The target, a stress protein from Streptomyces: MRRNTTLATIALTALTLTGAAALPAHAAEQPAPAPAAASTPLSTPASSPAASEPDAAAAADKSVSVNVSMDQLGSGKAIADALRGIKTDNRGTFVQEAVDKAFKAAGSRHNVMLFNLSQNYHDQFQGTRVYANVQWGNIHYGLWIFESGQFTNQGDGGWINWGFVGWYERNGGHVKFNRSW

The starting design, a 63-residue minibinder: EEEEEDEEELELEVEVEEDGIEFTFTRRKGSDVKKLSFRRYPDYDDEKILKELAEYLKAFLAQ

Backbone model:
């Protein structure tokens, strides 16, 4: 076993300051459609939802219903249980936690997309291993766990409408996913 | 001679956008480049981010 430095040069990345972060003006370049919706309503830090969340007593958590209709990994139950355990009344928090938990429950080796099904989209996933309908309160999301492909968000690009993690390159509302290994 | 033939490089990129922050781990091994990315909204808890970065990094390195 060659004890290659597990990470011959790790962390250096804190050095991202050194250059990676500043350049990809890409994100700024194609505001195309999405920007309008995202900037105003939700981000008014003034009301700062974050400040309220600590009270916990402020709102009841939304119910989570998960219906796994495809499971080639054998992890559908674990995924459903993990998502059902999410306790929050904040929709953005739900989206991000759901993606994180699904990623872990599926073994941390597959791409994950969660998308609000009330919005338009076009998906060209390949090797979908798990699909579930996920309902948070009265919002219906599709959850895909898959090997590769592409996804185009043709609706509202806000954080409450889609979440994803994996091996991808994103250009605005279009995401191209690659296999993990 | 086996000089570090496994010179893997690991990089974390943080891209700050108007409506959030995108984190990307990049692992380079020879000509093979892999990236794992995820995003967080602007007001997300900083302490949670640190924990989640560690978890994503562990998953990424286990590849």
């Amino acid at each position: 076993m060659r004890r290659n430095t597990t990470l011959a040069t790790i962390a250096l990345t804190a050095l991202t300051l050194t250059g990676a972060a500043a350049l990809p003006a890409h994100a700024a370049e194609q505001p195309a459609p999405a920007p309008a919706a995202a900037s105003t309503p939700l981000s008014t830090p003034a009301s700062s939802p974050a400040a309220s969340e600590p009270d916990a007593a402020a709102a009841a958590d939304k119910s989570v219903s998960v219906n796994v209709s495809m499971d080639q990994l054998g992890s559908g139950k674990a995924i459903a249980d993990a998502l059902r355990g999410i306790k929050t009344d904040n929709r953005g928090t739900f989206v991000q936690e759901a993606v994180d938990k699904a990623f872990k429950a599926a073994g941390s080796r597959h791409n994950v997309m969660l998308f609000n099904l009330s919005q338009n989209y076009h998906d060209q996933f390949q090797g979908t291993r798990v699909y579930a309908n996920v309902q948070w309160g009265n919002i219906h999301y599709g959850l895909w766990i898959f090997e590769s492909g592409q996804f185009t968000n043709q609706g509202d690009g806000g954080w409450i409408n889609w979440g994803f993690v994996g091996w991808y390159e994103r250009n605005g509302g279009h995401v191209k996913f690659n296999r993990s290994w | 001679e086996e000089e570090e033939e496994d010179e893997e490089e690991l990089e974390l990129e943080v891209e700050v956008e108007e409506d959030g922050i995108e984190f990307t781990f990049t692992r380079r091994k020879g000509s093979d480049v892999k990236k794992l990315s995820f995003r967080r909204y602007p007001d997300y808890d900083d302490e949670k981010i640190l924990k989640e970065l560690a978890e994503y990094l562990k998953a990424f390195l286990a590849q």

The site had two main parts. One was a stretch of target strand that included V165, G166, Y168 and R170, with W159 on a nearby loop. The other was a helical surface bearing Q96, E97, D100, F103 and K104. The starting binder laid its third strand against the first part and its helix against the second, while its first strand touched the target's I10 and T13.

Nothing here was measured in a lab: the structures and the effect of every mutation were computed. Each variant was made from the best design so far, the incumbent, and compared with it.

## Variant 1: Y56S

Y56, on the binder's helix, hydrogen-bonded to the target's D100 and rested against D100, F103 and V165. With serine in its place, predicted affinity decreased relative to the incumbent.

The variant could not be placed on the target with confidence. Serine keeps a hydroxyl, but it is probably too short to reach D100 or cover the hydrophobic surface beside it.

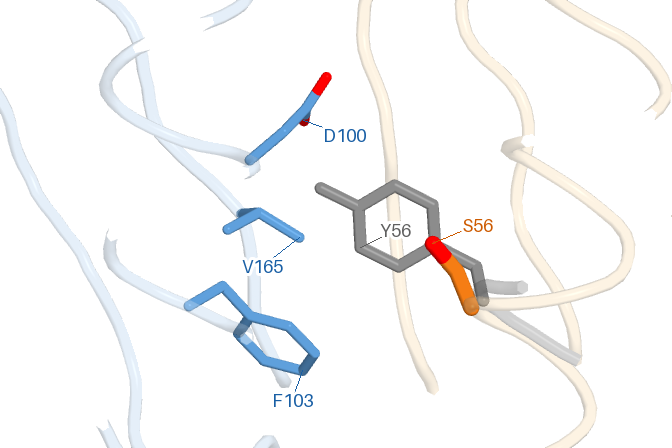
Y56S laid onto the earlier pose, with the old side chain in gray, the new one in orange and target residues D100, F103 and V165 in blue. In every panel, a dashed line is a polar contact in that particular model; the text goes by what most predictions agree on, which may be fewer bonds.

## Variant 2: E3L

E3 sat in a loop at the binder's N-terminus and had no lasting contact with the target. After the change to leucine, predicted affinity stayed about level with the incumbent's.

The pose shifted, but leucine found no partner either. The starting design remained the incumbent.

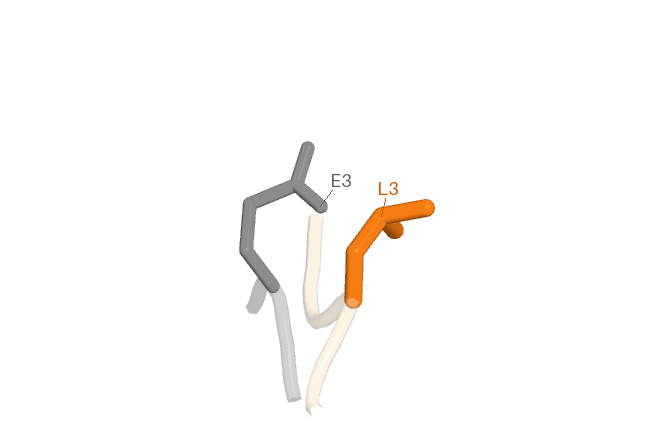
E3L, with the old binder laid onto the new pose and no target residue near enough to draw.

## Variant 3: V14Q, E15D and Y56H

V14 and E15, on the binder's first strand, made no consistent target contact, while Y56 lay against the target's D100, F103 and V165. The computed verdict on the three mutations was that they destabilized binding.

No reliable pose emerged. Histidine is smaller and more polar than tyrosine, and the serine result makes position 56 a reasonable suspect, but the strand mutations may have contributed.

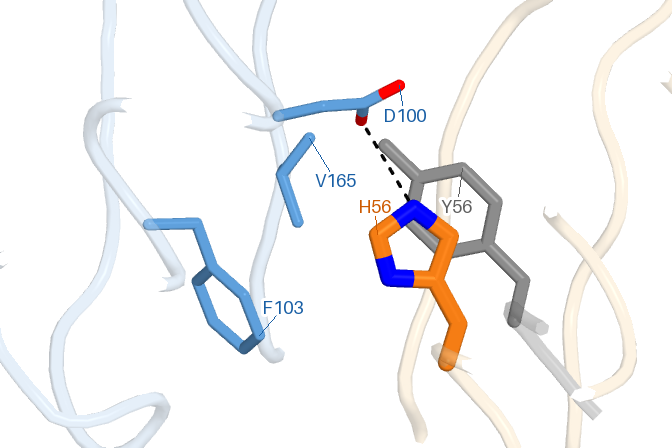
Y56H beside target residues D100, F103 and V165.

## Variant 4: E15K, D19E and S37G

The binder's E15 had no regular partner, and D19, in a loop, hydrogen-bonded through its backbone to the target's W159. On the third strand, S37 paired backbone to backbone with the target's G166 and leaned on Y168. With all three mutated, predicted affinity improved greatly, and this variant became the incumbent.

The binder settled into a shifted pose. E19 lay against the target's G158 and W159, hydrogen-bonding to the tryptophan's backbone and side chain. G37 kept the G166 bond without touching Y168, and K15 came near the target's like-charged R170. The binder's E17, K35 and A59 gained contacts with W159, E169 and F103 respectively, while contacts with the target's W181 and S108 were lost.

Glutamate's longer reach may have helped, and glycine may have let the strands fit more closely, but this variant could not separate the contributions.

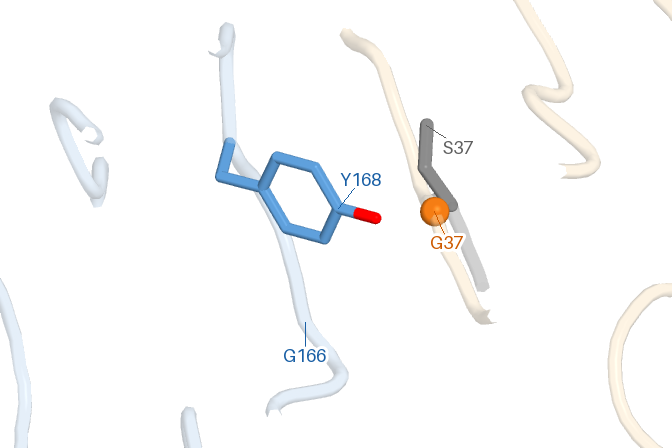
S37G beside target residues G166 and Y168.

## Variant 5: Y41E

Y41, on the binder's third strand, touched the target's G92 and W159 and hydrogen-bonded to Q96 through its backbone. The glutamate variant roughly matched the incumbent in predicted affinity and was not kept.

In a shifted pose, E41 retained the backbone bond and the W159 contact and added a side-chain hydrogen bond to Q96. The binder's E17 and E19 lost some contacts around W159, while its L36 reached the target's F103. The gains and losses may have cancelled.

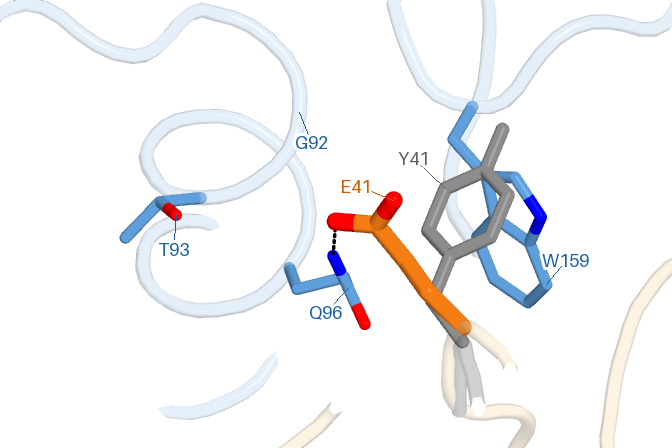
Y41E with target residues G92, T93, Q96 and W159, the old binder laid onto the new pose.

## Variant 6: P42K

P42 lay in the loop after the binder's third strand, without a stable target contact. Following its replacement by lysine, predicted affinity increased, and P42K was carried forward.

Lysine had no stable partner either, so the contacts do not explain the gain. Removing proline's backbone constraint may have let the loop settle more comfortably.

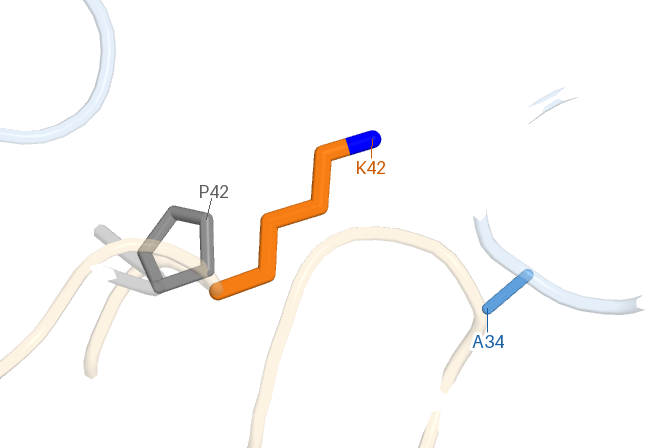
P42K with target residue A34.

## Variant 7: E9D, E55R and Y56F

E9, on the binder's first strand, grazed the target's T9. On the binder's helix, E55 formed a salt bridge with the target's K104 and sat near D100, while Y56 still engaged D100, F103 and V165. Together, the mutations were predicted to destabilize binding.

D9 still only brushed T9. R55 had just a glancing contact with K104, and F56 lost the hydrogen bond and scarcely met its three neighbors. Arginine cannot form a salt bridge with lysine, and phenylalanine has no hydroxyl to offer aspartate, so either loss could account for the result.

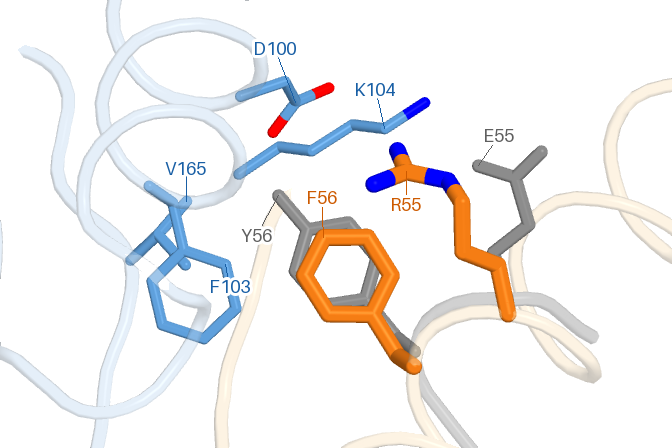
Y56F and E55R with target residues D100, F103, K104 and V165.

## Variant 8: G37A

The binder's G37 met the target only through its backbone hydrogen bond with G166. Alanine added a methyl group, and predicted affinity worsened.

The bond survived, and A37 pressed against the target's Y168, as serine had. An extra contact is not always a benefit: a side chain here may crowd Y168 and hinder the fit between the strands.

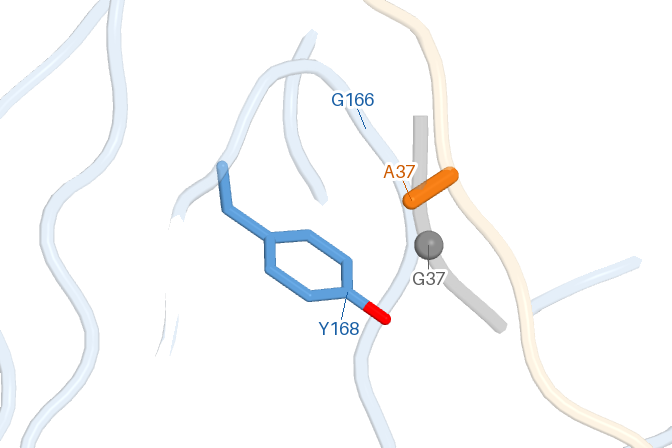
G37A beside target residues G166 and Y168.

## Variant 9: G20M

G20, on the binder's second strand, made only faint contact with the target's W159. With methionine there, predicted affinity fell far below the incumbent's.

M20 lay against W159, but the pose moved. The binder's E17 lost its contact with that tryptophan, and E19 lost its G158 contact and its bond to the W159 backbone. The bulky side chain probably disrupted a better arrangement, and new contacts elsewhere did not appear to compensate.

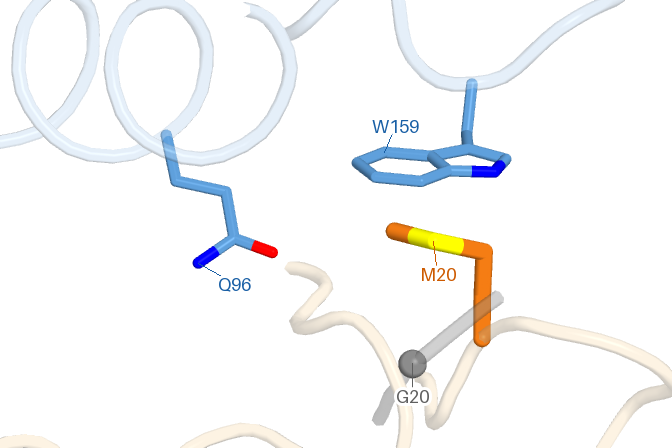
G20M with target residues Q96 and W159.

## Variant 10: G37Q

This mutation put a long polar side chain on the binder's G37, the backbone partner of the target's G166. With the incumbent as reference, predicted affinity dropped sharply.

Q37 kept the G166 bond, touched Y168 and even hydrogen-bonded to its backbone. However, the pose shifted, and the binder's K35 lost contact with the target's E169. Serine, alanine and glutamine all touched Y168, and all belonged to designs that fared worse than their glycine counterparts, suggesting that this space was best left empty.

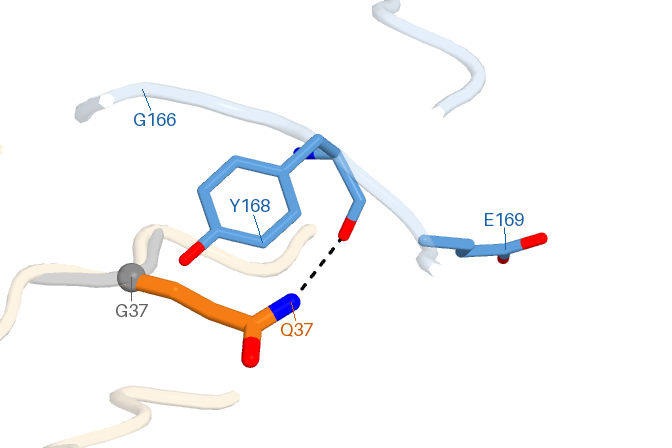
G37Q with target residues G166, Y168 and E169, the old binder laid onto the new pose.

## Variant 11: R40A

R40, on the binder's third strand, had begun in a salt bridge with the target's D100, but in the incumbent it merely skimmed Q96 and W159. Alanine was predicted to stabilize binding, and this variant became the incumbent.

A40 itself hardly reached W159. The new contacts lay elsewhere, with the binder's Y44 against the target's T93 and Q96, and its K48 against E97. Trimming a long, underused side chain may have let these neighbors approach the target.

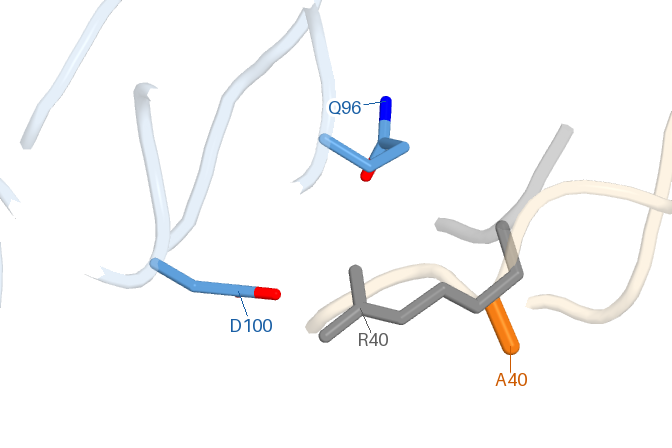
R40A with target residues Q96 and D100.

## Variant 12: K35R

K35, on the binder's third strand, rested against the target's E169. With arginine there, predicted affinity held about steady, and the incumbent stayed.

R35 formed a salt bridge with E169, and the binder's V14 gained a backbone hydrogen bond with the target's T13. Such polar pairings may do little more than repay the cost of shedding water.

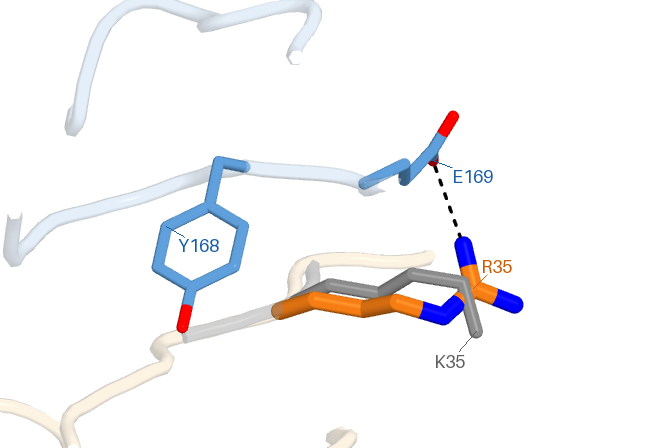
K35R beside target residues Y168 and E169.

## Variant 13: D45P

D45, in the loop before the binder's helix, had no persistent target contact. The proline variant came out about even with the incumbent in predicted affinity and was set aside.

Proline also stayed clear of the target. The binder's R39, Y41 and Y44 gained contacts, while K48 and E55 lost their packing against the target's E97 and K104, apparently an even trade.

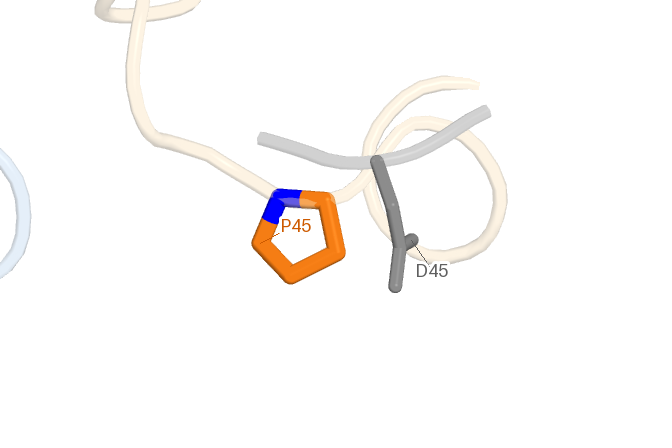
D45P, with no target residue near enough to draw.

## Variant 14: E7L

E7, in the binder's N-terminal loop, had no regular partner on the target. Following the change to leucine, predicted affinity was essentially maintained, and the mutation was not kept.

As with E3L, the pose shifted without giving leucine a lasting contact. This end of the binder seemed to contribute little.

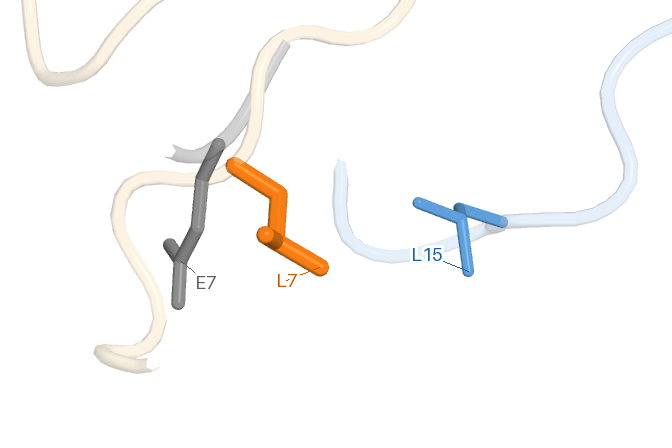
E7L with target residue L15, the old binder laid onto the new pose.

## Variant 15: F38L

F38, on the binder's third strand, sat against the target's V165. The computed verdict on leucine was weaker binding.

In a shifted pose, L38 lost the V165 contact and made a backbone hydrogen bond to Y168. The binder's R39 and Y41 gained backbone bonds to the target's Q96, but its helix lost packing against E97 and K104, along with the salt bridge from E52 to K104. The aromatic ring may have helped strand and helix engage at the same time.

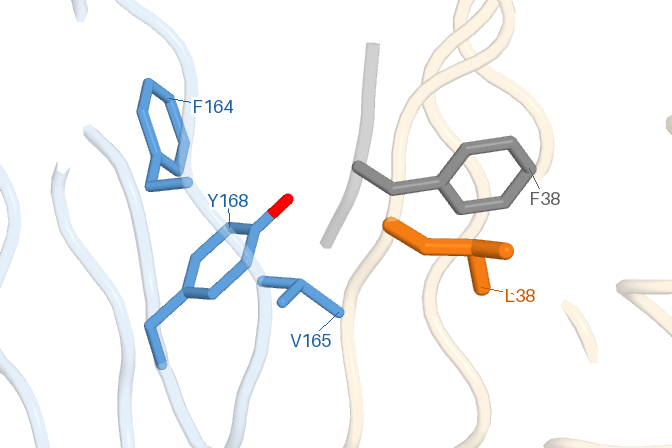
F38L with target residues F164, V165 and Y168.

## What this target wants from a binder

The best design was variant 11: EEEEEDEEELELEVKVEEEGIEFTFTRRKGSDVKKLGFRAYKDYDDEKILKELAEYLKAFLAQ

It carried E15K, D19E, S37G, R40A and P42K. Its interface was modelled with confidence, and its predicted binding was far better than the starting design's.

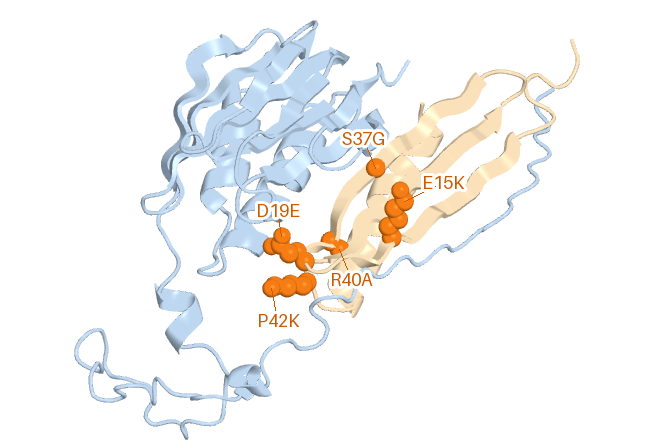
The final complex, with the target in pale blue, the binder in pale orange and side chains that differ from the start as orange spheres.

The predictions favored a binder strand lying close to the target's G166, with glycine at position 37 and phenylalanine at 38 against V165. Nearby, binder glutamates at 17 and 22 paired with the target's R170, and another at 19 held W159, although none was tested alone.

On the binder's helix, the predictions favored tyrosine at 56, with a ring for the target's F103 and V165 and a hydroxyl for D100. Complementary charges accompanied it: the binder's K48 faced E97, and its E52 and E55 faced K104. Alanine did better than arginine at binder position 40, and lysine better than proline at 42, despite little or no direct contact.

The changes to avoid, by these predictions, were a side chain at binder position 37, bulk at 20, and loss of the aromatic ring at 38 or 56.